Q: What surface of the target does this binder cover?

A: The target is a 4Fe-4S ferredoxin-type domain-containing protein, and the binder covers a patch of short helices and loops where hydrophobic side chains lie beside acidic ones. All structures and outcomes here are computed rather than measured, so real binding may differ.

Q: The target sequence is: MKVLELSGGFEVKVLWDRCKGCGYCIDICPRDVLDFSDALNRRGYHPPFAKHPQRCVGCRLCEVICPDFAIYIEERPGTENP

The starting design, a 75-residue minibinder, is: GLSPEEIKREVARIVRSASSYNEIARRLREFIRRNGLESERGRRIVYMAAMLFIKDPGMSEEEALRRIREFLRAQ

Here is the predicted structure of the unmutated complex.
């Protein structure tokens, strides 16, 4: 996979045990990036993960709407030199 | 505080006037902070309103208010 295809990408970060599994981030994402993970956190919930990370455009809607502050978007550094 | 209808109206304005999803997110964060809506209830109202207009931009204001009222009643 070429580095240029990933340049300027965004990474979805989840504070695993802060999440209460409400699903708001999954529902609001306009790019269908997120889904519930199969694993349980310590609180007994299934936190989100980026099922289709390549679809993320960095809008941060998921971050803004999360009532538990459990998800955020991190802009990746630029790509490696081509 | 702001009523659900006032929140719905302002969220609709933000969603419909912004040029990008990033701008929507920025304006929603500012709206929440400025109006003291950081509580779980406040965020749920903002969430419902934002989801309705982002996923169905053609939804009428009447239908959106009806769905928000149902959402709040179910809490």
């Amino acid at each position: 996979m070429k580095v240029l295809e990933l340049s300027g990408g965004f990474e979805v970060k989840v504070l695993w045990d802060r999440c209460k599994g409400c699903g708001y981030c999954i529902d609001i994402c306009p790019r269908d990036v997120l889904d519930f993970s199969d694993a349980l956190n310590r609180r007994g919930y299934h936190p989100p993960f980026a099922k289709h990370p390549q679809r993320c455009v960095g809008c941060r809607l998921c971050e803004v709407i999360c009532p538990d502050f459990a998800i955020y978007i991190e802009e990746r550094p630029g790509t490696e030199n081509p | 505080g702001l009523s659900p209808e006032e929140i719905k109206r302002e969220v609709a304005r933000i969603v419909r006037s912004a040029s990008s999803y990033n701008e929507i997110a920025r304006r929603l964060r500012e709206f929440i902070r400025r109006n003291g809506l950081e509580s779980e209830r406040g965020r749920r109202i903002v969430y419902m309103a934002a989801m309705l207009f982002i996923k169905d931009p053609g939804m009428s204001e009447e239908e959106a208010l009806r769905r928000i009222r149902e959402f709040l009643r179910a809490q």

How do they meet?

A: The binder's second helix lies against the target's Cys59, Arg60, Leu61 and Val64. Its third helix reaches the target's Tyr24, Asp27, Ile28, Ile65 and Pro67. Each variant mutates the current lead, meaning the best binder design so far.

Q: Could Met51Lys boost the binder's affinity for the target?

A: Yes, a large boost is predicted. Met51, on the third helix, rests against the target's Asp27. Lysine keeps that contact and adds a salt bridge to the aspartate, which probably explains the gain, even though the binder's Arg44 loses its hydrogen bond to the target's Tyr24. This variant becomes the current lead.

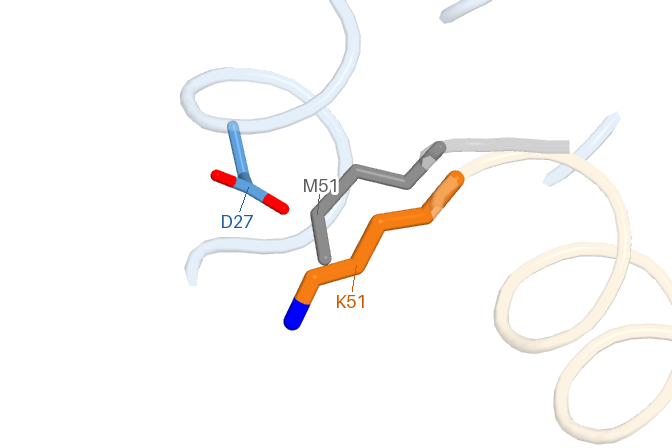
Met51Lys beside target Asp27, with the old side chain gray, the new one orange and the target's residues blue. Each close-up shows one of several predicted models, with close polar atoms joined by dashes; the text goes by what most predictions agree on, which may be fewer bonds.

Q: For the Tyr47Arg variant, which way does binding move, if at all?

A: Steeply downward, in the prediction. Tyr47, on the third helix, lies against the target's Tyr24, Ile28 and Ile65 and hydrogen-bonds to its Asp27. With arginine, the binder cannot be placed reliably. A flexible, charged chain seems a poor substitute for the ring, even with an acid nearby.

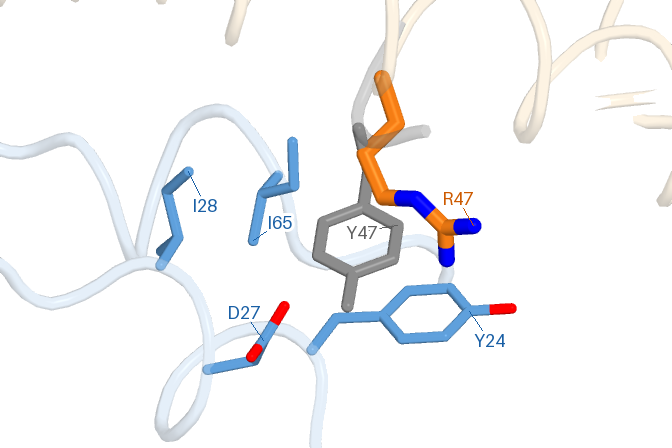
Tyr47Arg with target Tyr24, Asp27, Ile28 and Ile65.

Q: Does the Ile54Leu variant bind more tightly than the current lead?

A: No, predicted binding is weaker. Ile54, on the third helix, grazes the target's Ile28 and Leu61, whereas leucine settles against Ile28 alone. The binder's Arg44 regains its hydrogen bond to the target's Tyr24, but isoleucine's branching may be better shaped to span the hydrophobic pair.

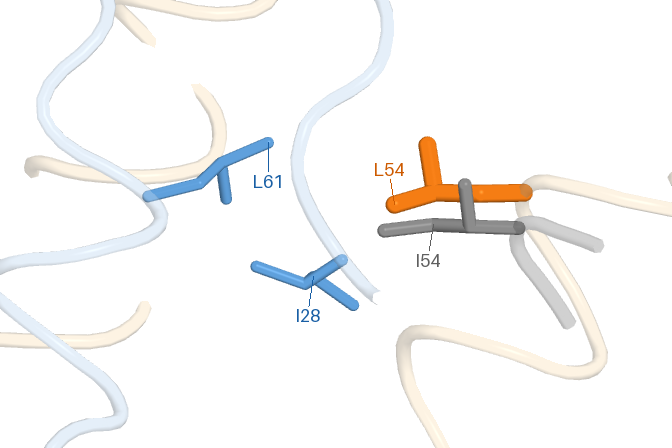
Ile54Leu with target Ile28 and Leu61.

Q: Say whether Ala25Phe raises binding.

A: It doesn't; it is expected to lower it greatly. Ala25, on the second helix, sits against the target's Leu61. Phenylalanine meets the target's Arg60 and Val64 instead, and the binder shifts, its Tyr21 leaving target Leu61 and its Asn22 no longer packing against target Cys59. Other contacts form, but the ring appears too bulky for the original fit.

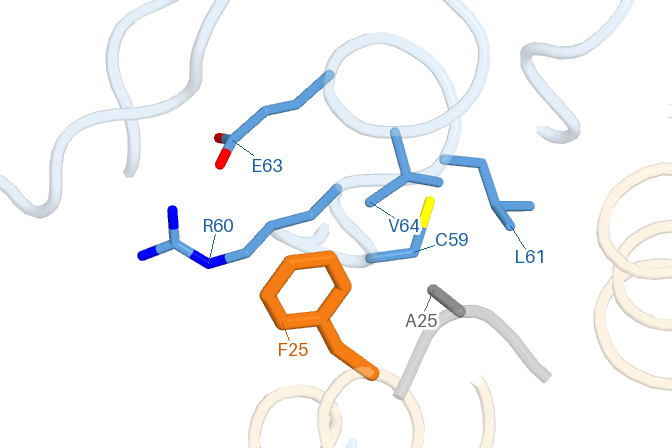
Ala25Phe with target Arg60, Leu61 and Val64.

Q: Hypothetically, would Val46Ala make binding worse or better?

A: Much worse, by the prediction. Val46, on the third helix, only brushes the target's Ile65, yet alanine leaves no dependable bound arrangement. So light a contact hardly explains that; valine may also support the binder's own packing.

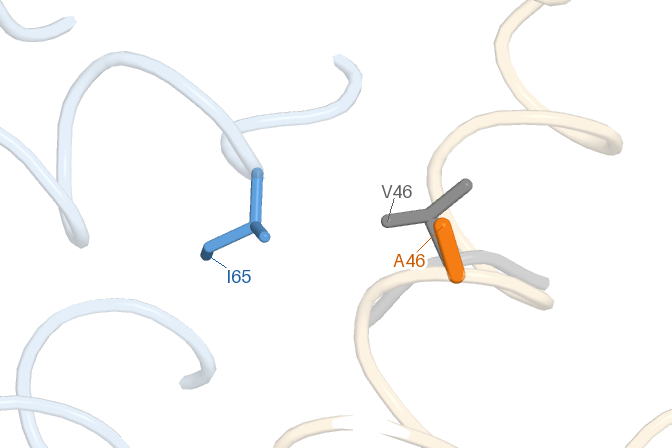
Val46Ala near target Ile65, with the variant laid onto the earlier design's pose.

Q: Could Tyr47Ile strengthen binding?

A: No, it likely weakens it severely. Isoleucine is hydrophobic, but it has neither the broad ring that covers the target's Tyr24, Ile28 and Ile65 nor a hydroxyl for target Asp27. The binder's placement becomes uncertain, suggesting that hydrophobicity alone is insufficient here.

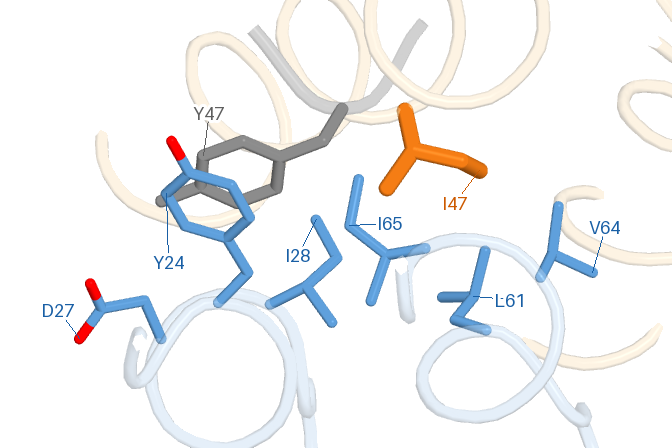
Tyr47Ile with target Tyr24, Asp27, Ile28 and Ile65.

Q: What is the direction of any change with Ile24Phe?

A: Downward: modelled binding deteriorates sharply. The binder's Ile24, on the second helix, lightly touches the target's Leu61, and with phenylalanine no convincing complex emerges. Perhaps the larger, rigid ring disturbs how this helix is seated.

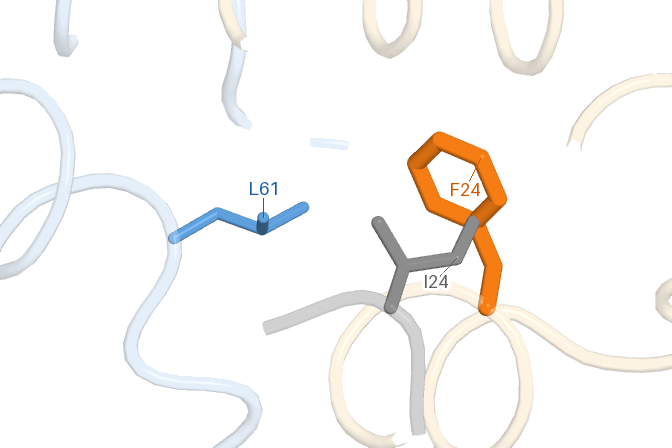
Ile24Phe beside target Leu61.

Q: Does the Ala25Tyr variant hold the target more tightly than the current lead?

A: No, it is predicted to bind more weakly. Where alanine touches just the target's Leu61, tyrosine also reaches its Cys59, Arg60 and Val64, and hydrogen-bonds to the backbone of Cys59 and Leu61. But the binder moves, and its Tyr21 trades target Pro30 and Leu61 for Val57. The added contacts apparently fail to repay that displacement.

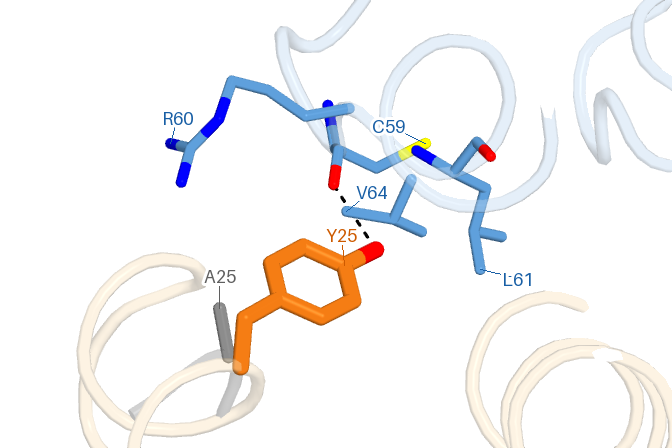
Ala25Tyr with target Cys59, Arg60, Leu61 and Val64, the old binder laid onto the new pose.

Q: Does Ala50Phe raise binding?

A: It doesn't; computed binding falls a long way. Ala50, on the third helix, just reaches the target's Ile28. Phenylalanine presses against the target's Ile28 and Leu61, and some contacts form elsewhere, but the binder's Tyr47 loses touch with Ile28. The new ring may be competing with the tyrosine for that surface.

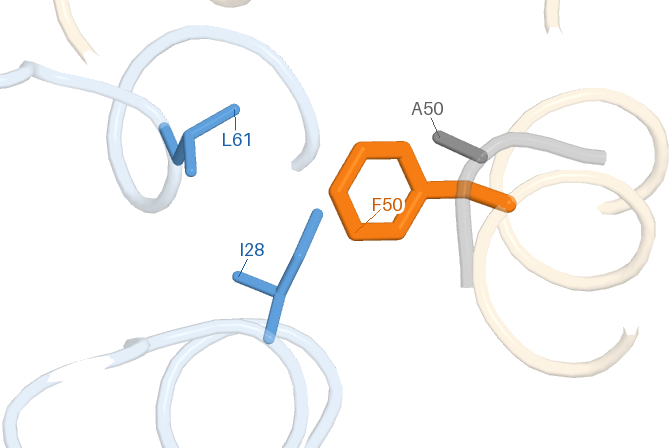
Ala50Phe with target Ile28 and Leu61.

Q: Would Leu28Phe make this a worse binder or a better one?

A: Worse, as modelled. Leu28, on the second helix, skims the target's Leu61 and Val64. Phenylalanine makes firmer contact with Leu61, but the binder's Tyr47 again parts from target Ile28. Extra bulk here plausibly unsettles the neighbouring helix.

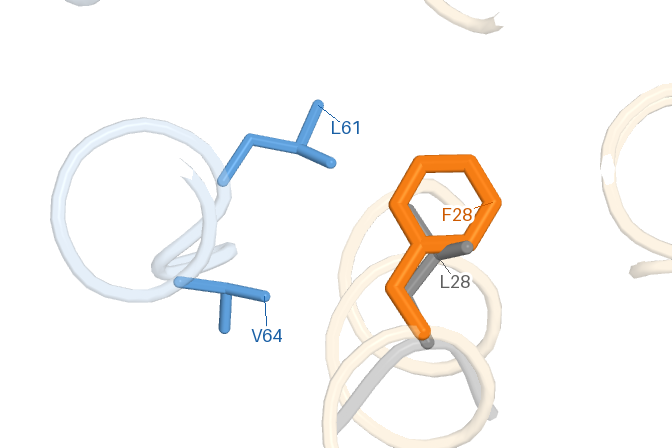
Leu28Phe with target Leu61 and Val64.

Q: Could Ile24Arg boost affinity?

A: No, it likely causes a large drop. In place of isoleucine's light touch on the target's Leu61, there is no trustworthy placement of the binder. Since phenylalanine fares similarly, this position seems to need a compact aliphatic side chain.

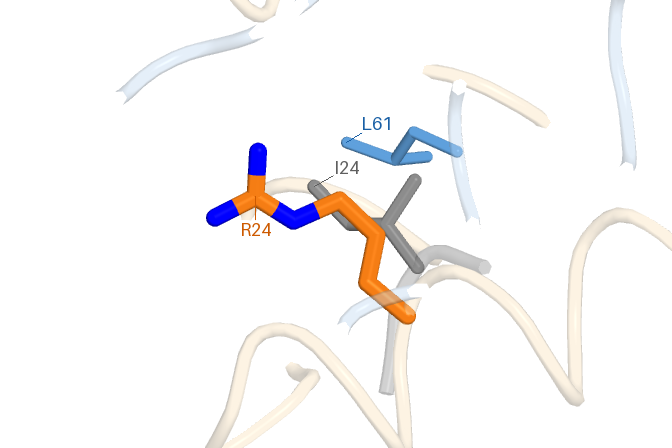
Ile24Arg beside target Leu61.

Q: Which way, if any, does Tyr47Asn move binding?

A: Far downward, according to the prediction. Asparagine still touches the target's Tyr24 and Ile65, but loses the contact with its Ile28 and the hydrogen bond to its Asp27. The binder's Glu40 also leaves target Pro67. A short polar side chain seems unable to span this site.

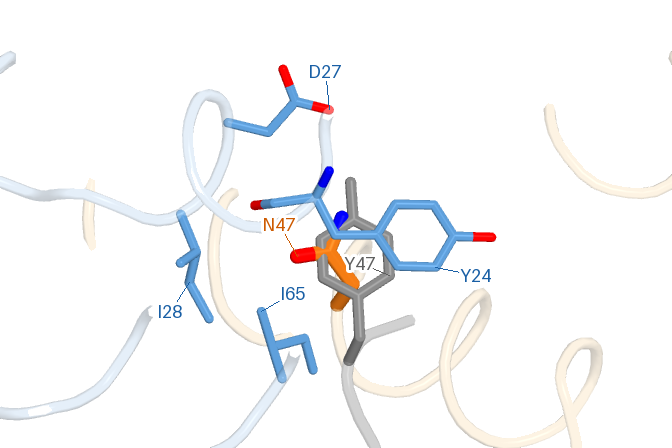
Tyr47Asn with target Tyr24, Asp27, Ile28 and Ile65.

Q: Is binding tighter with Lys51Glu than in the current lead?

A: No, it is expected to be far weaker. Glutamate replaces lysine's salt bridge to the target's Asp27 with a like charge, and the complex is no longer predicted with confidence. Repulsion is the likely cause, which fits the order here: positive lysine, then neutral methionine, then negative glutamate.

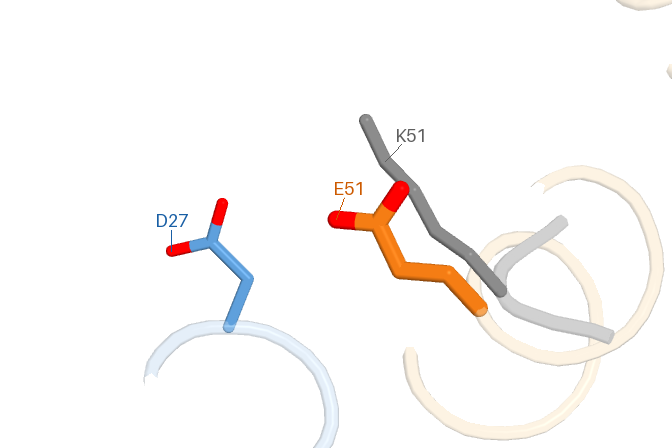
Lys51Glu beside target Asp27.

Q: Say whether Arg44Trp improves binding.

A: It doesn't; predicted binding drops sharply. Arg44, on the third helix, leans on the target's Tyr24. Tryptophan could in principle stack on a tyrosine, but the binder finds no well-defined position. The rigid rings may fit poorly where a long, flexible chain can adapt.

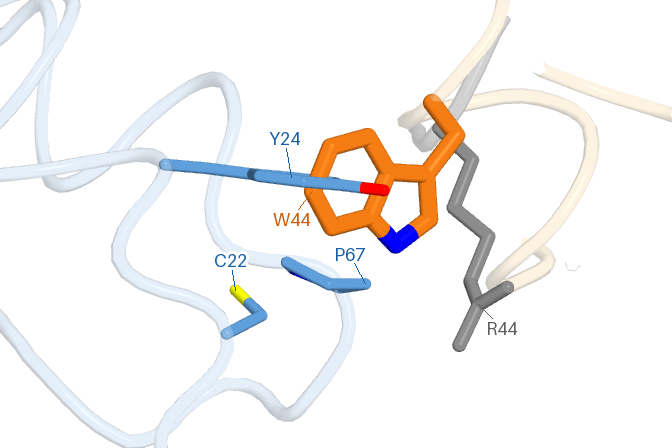
Arg44Trp with target Cys22, Tyr24 and Pro67, the variant laid onto the earlier design's pose.

Q: Hypothetically, is Tyr21His worse for binding or better?

A: Worse, in the model. Tyr21, on the second helix, covers the target's Pro30, Cys59 and Leu61. Histidine keeps Pro30 and Leu61 but misses Cys59, and the binder's Glu40 loses contact with target Pro67. The smaller, more polar ring probably covers this nonpolar patch less well.

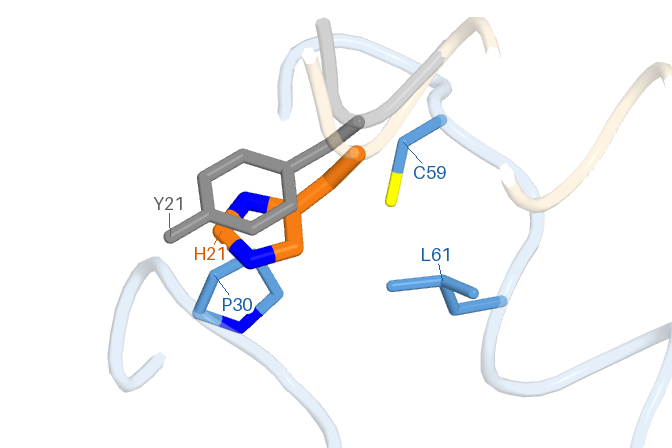
Tyr21His with target Pro30, Cys59 and Leu61.

Q: Could Arg44Val enhance binding?

A: No, it likely reduces it greatly. Arginine reaches the target's Tyr24, whereas valine makes no consistent contact with the target, and the binder's Arg43 also comes away from target Pro67. Taken with the tryptophan variant, this suggests a need for both reach and flexibility.

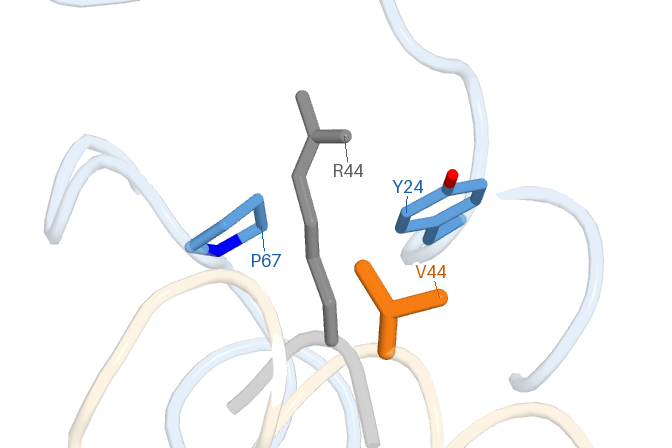
Arg44Val with target Tyr24 and Pro67.

Q: For the Ile32Leu variant, what is the direction of any change?

A: Upward: predicted binding improves. On the second helix, isoleucine and leucine alike only graze the target's Val64, so the contacts don't explain the gain. Leucine's greater tendency to form helices is one possibility. This variant, which keeps Lys51, becomes the current lead.

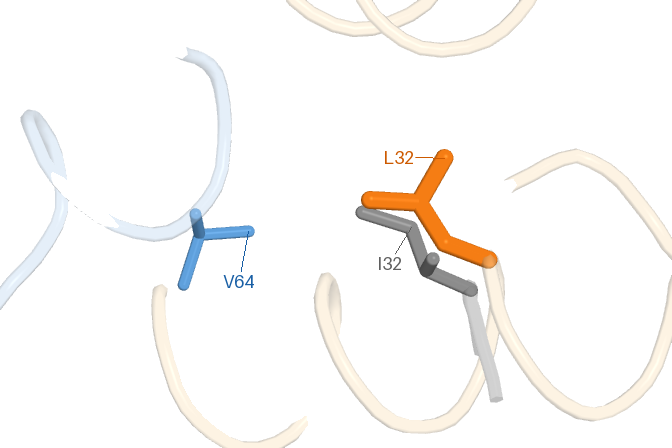
Ile32Leu beside target Val64.

Q: Does the Ala25Arg variant bind more tightly than that lead?

A: No, computed binding is much weaker. Alanine fits against the target's Leu61, while arginine leaves the binder's position unresolved. Nearby target Arg60 might repel it, but size is the simpler inference, since phenylalanine and tyrosine also lose ground here.

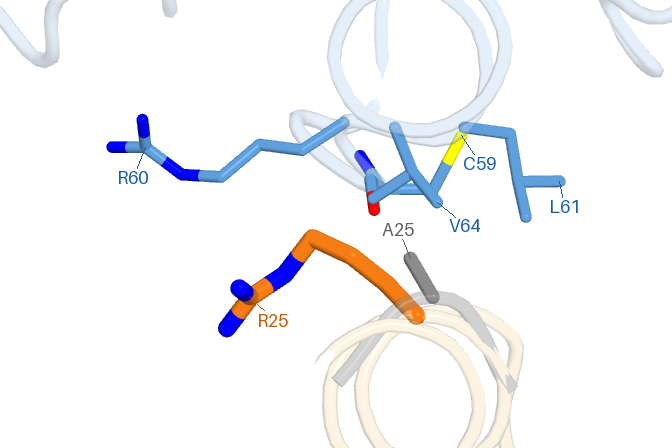
Ala25Arg with target Cys59, Arg60, Leu61 and Val64.

Q: Say whether Tyr47Phe raises binding.

A: It doesn't; it is predicted to lower it. Phenylalanine keeps the packing against the target's Tyr24, Asp27, Ile28 and Ile65, but lacks the hydroxyl that hydrogen-bonds to Asp27. The loss is milder than with the nonaromatic replacements, suggesting that ring and hydroxyl both contribute.

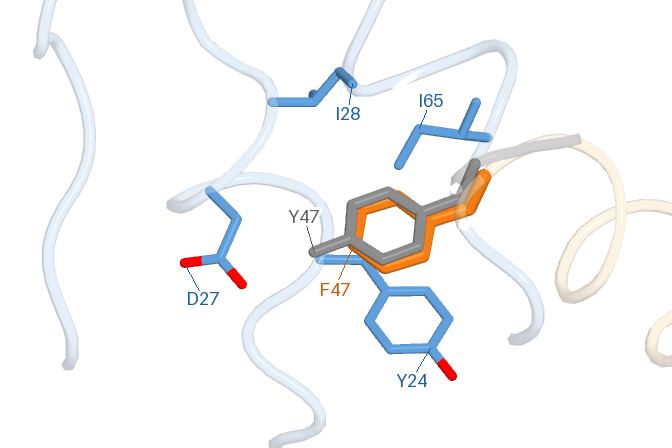
Tyr47Phe with target Tyr24, Asp27, Ile28 and Ile65.

Q: Which design comes out best overall?

A: The one carrying Met51Lys and Ile32Leu. It is predicted to bind far better than the starting design, with a confidently modelled interface. Its sequence is: GLSPEEIKREVARIVRSASSYNEIARRLREFLRRNGLESERGRRIVYMAAKLFIKDPGMSEEEALRRIREFLRAQ

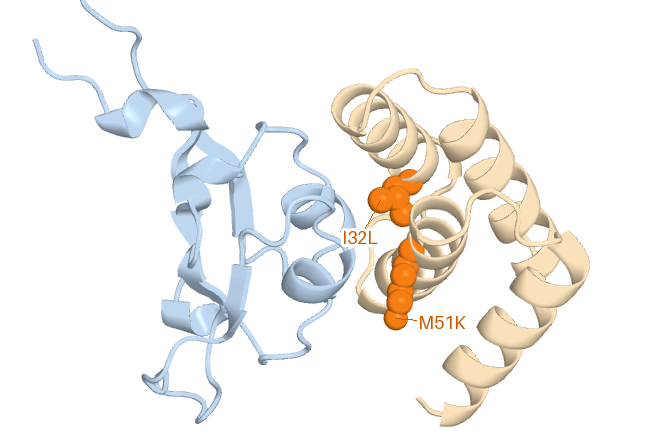
The whole final complex, with the target pale blue, the binder pale orange and the side chains from Ile32Leu and Met51Lys as orange spheres.

Q: What does this target want from a binder?

A: On the binder's third helix, the predictions favor lysine at 51 to pair with target Asp27, and tyrosine at 47 to hydrogen-bond to that same acid while covering target Tyr24, Ile28 and Ile65. They also favor a long, flexible arginine at 44, valine at 46 and isoleucine at 54.

On the second helix, they favor a close fit around target Leu61, with tyrosine at 21, isoleucine at 24, a small alanine at 25 and leucine at 28, plus leucine at 32 near target Val64. The modelled interface also uses the binder's Arg29 for a salt bridge to target Glu63, and its Asn22, Arg43 and Lys55 for hydrogen bonds to the target's backbone, though no variant tests these.

The predictions argue against a negative charge facing target Asp27, against giving up the ring or hydroxyl of the binder's Tyr47, and against extra bulk at binder positions 24, 25, 28 and 50, even where a larger side chain makes new contacts.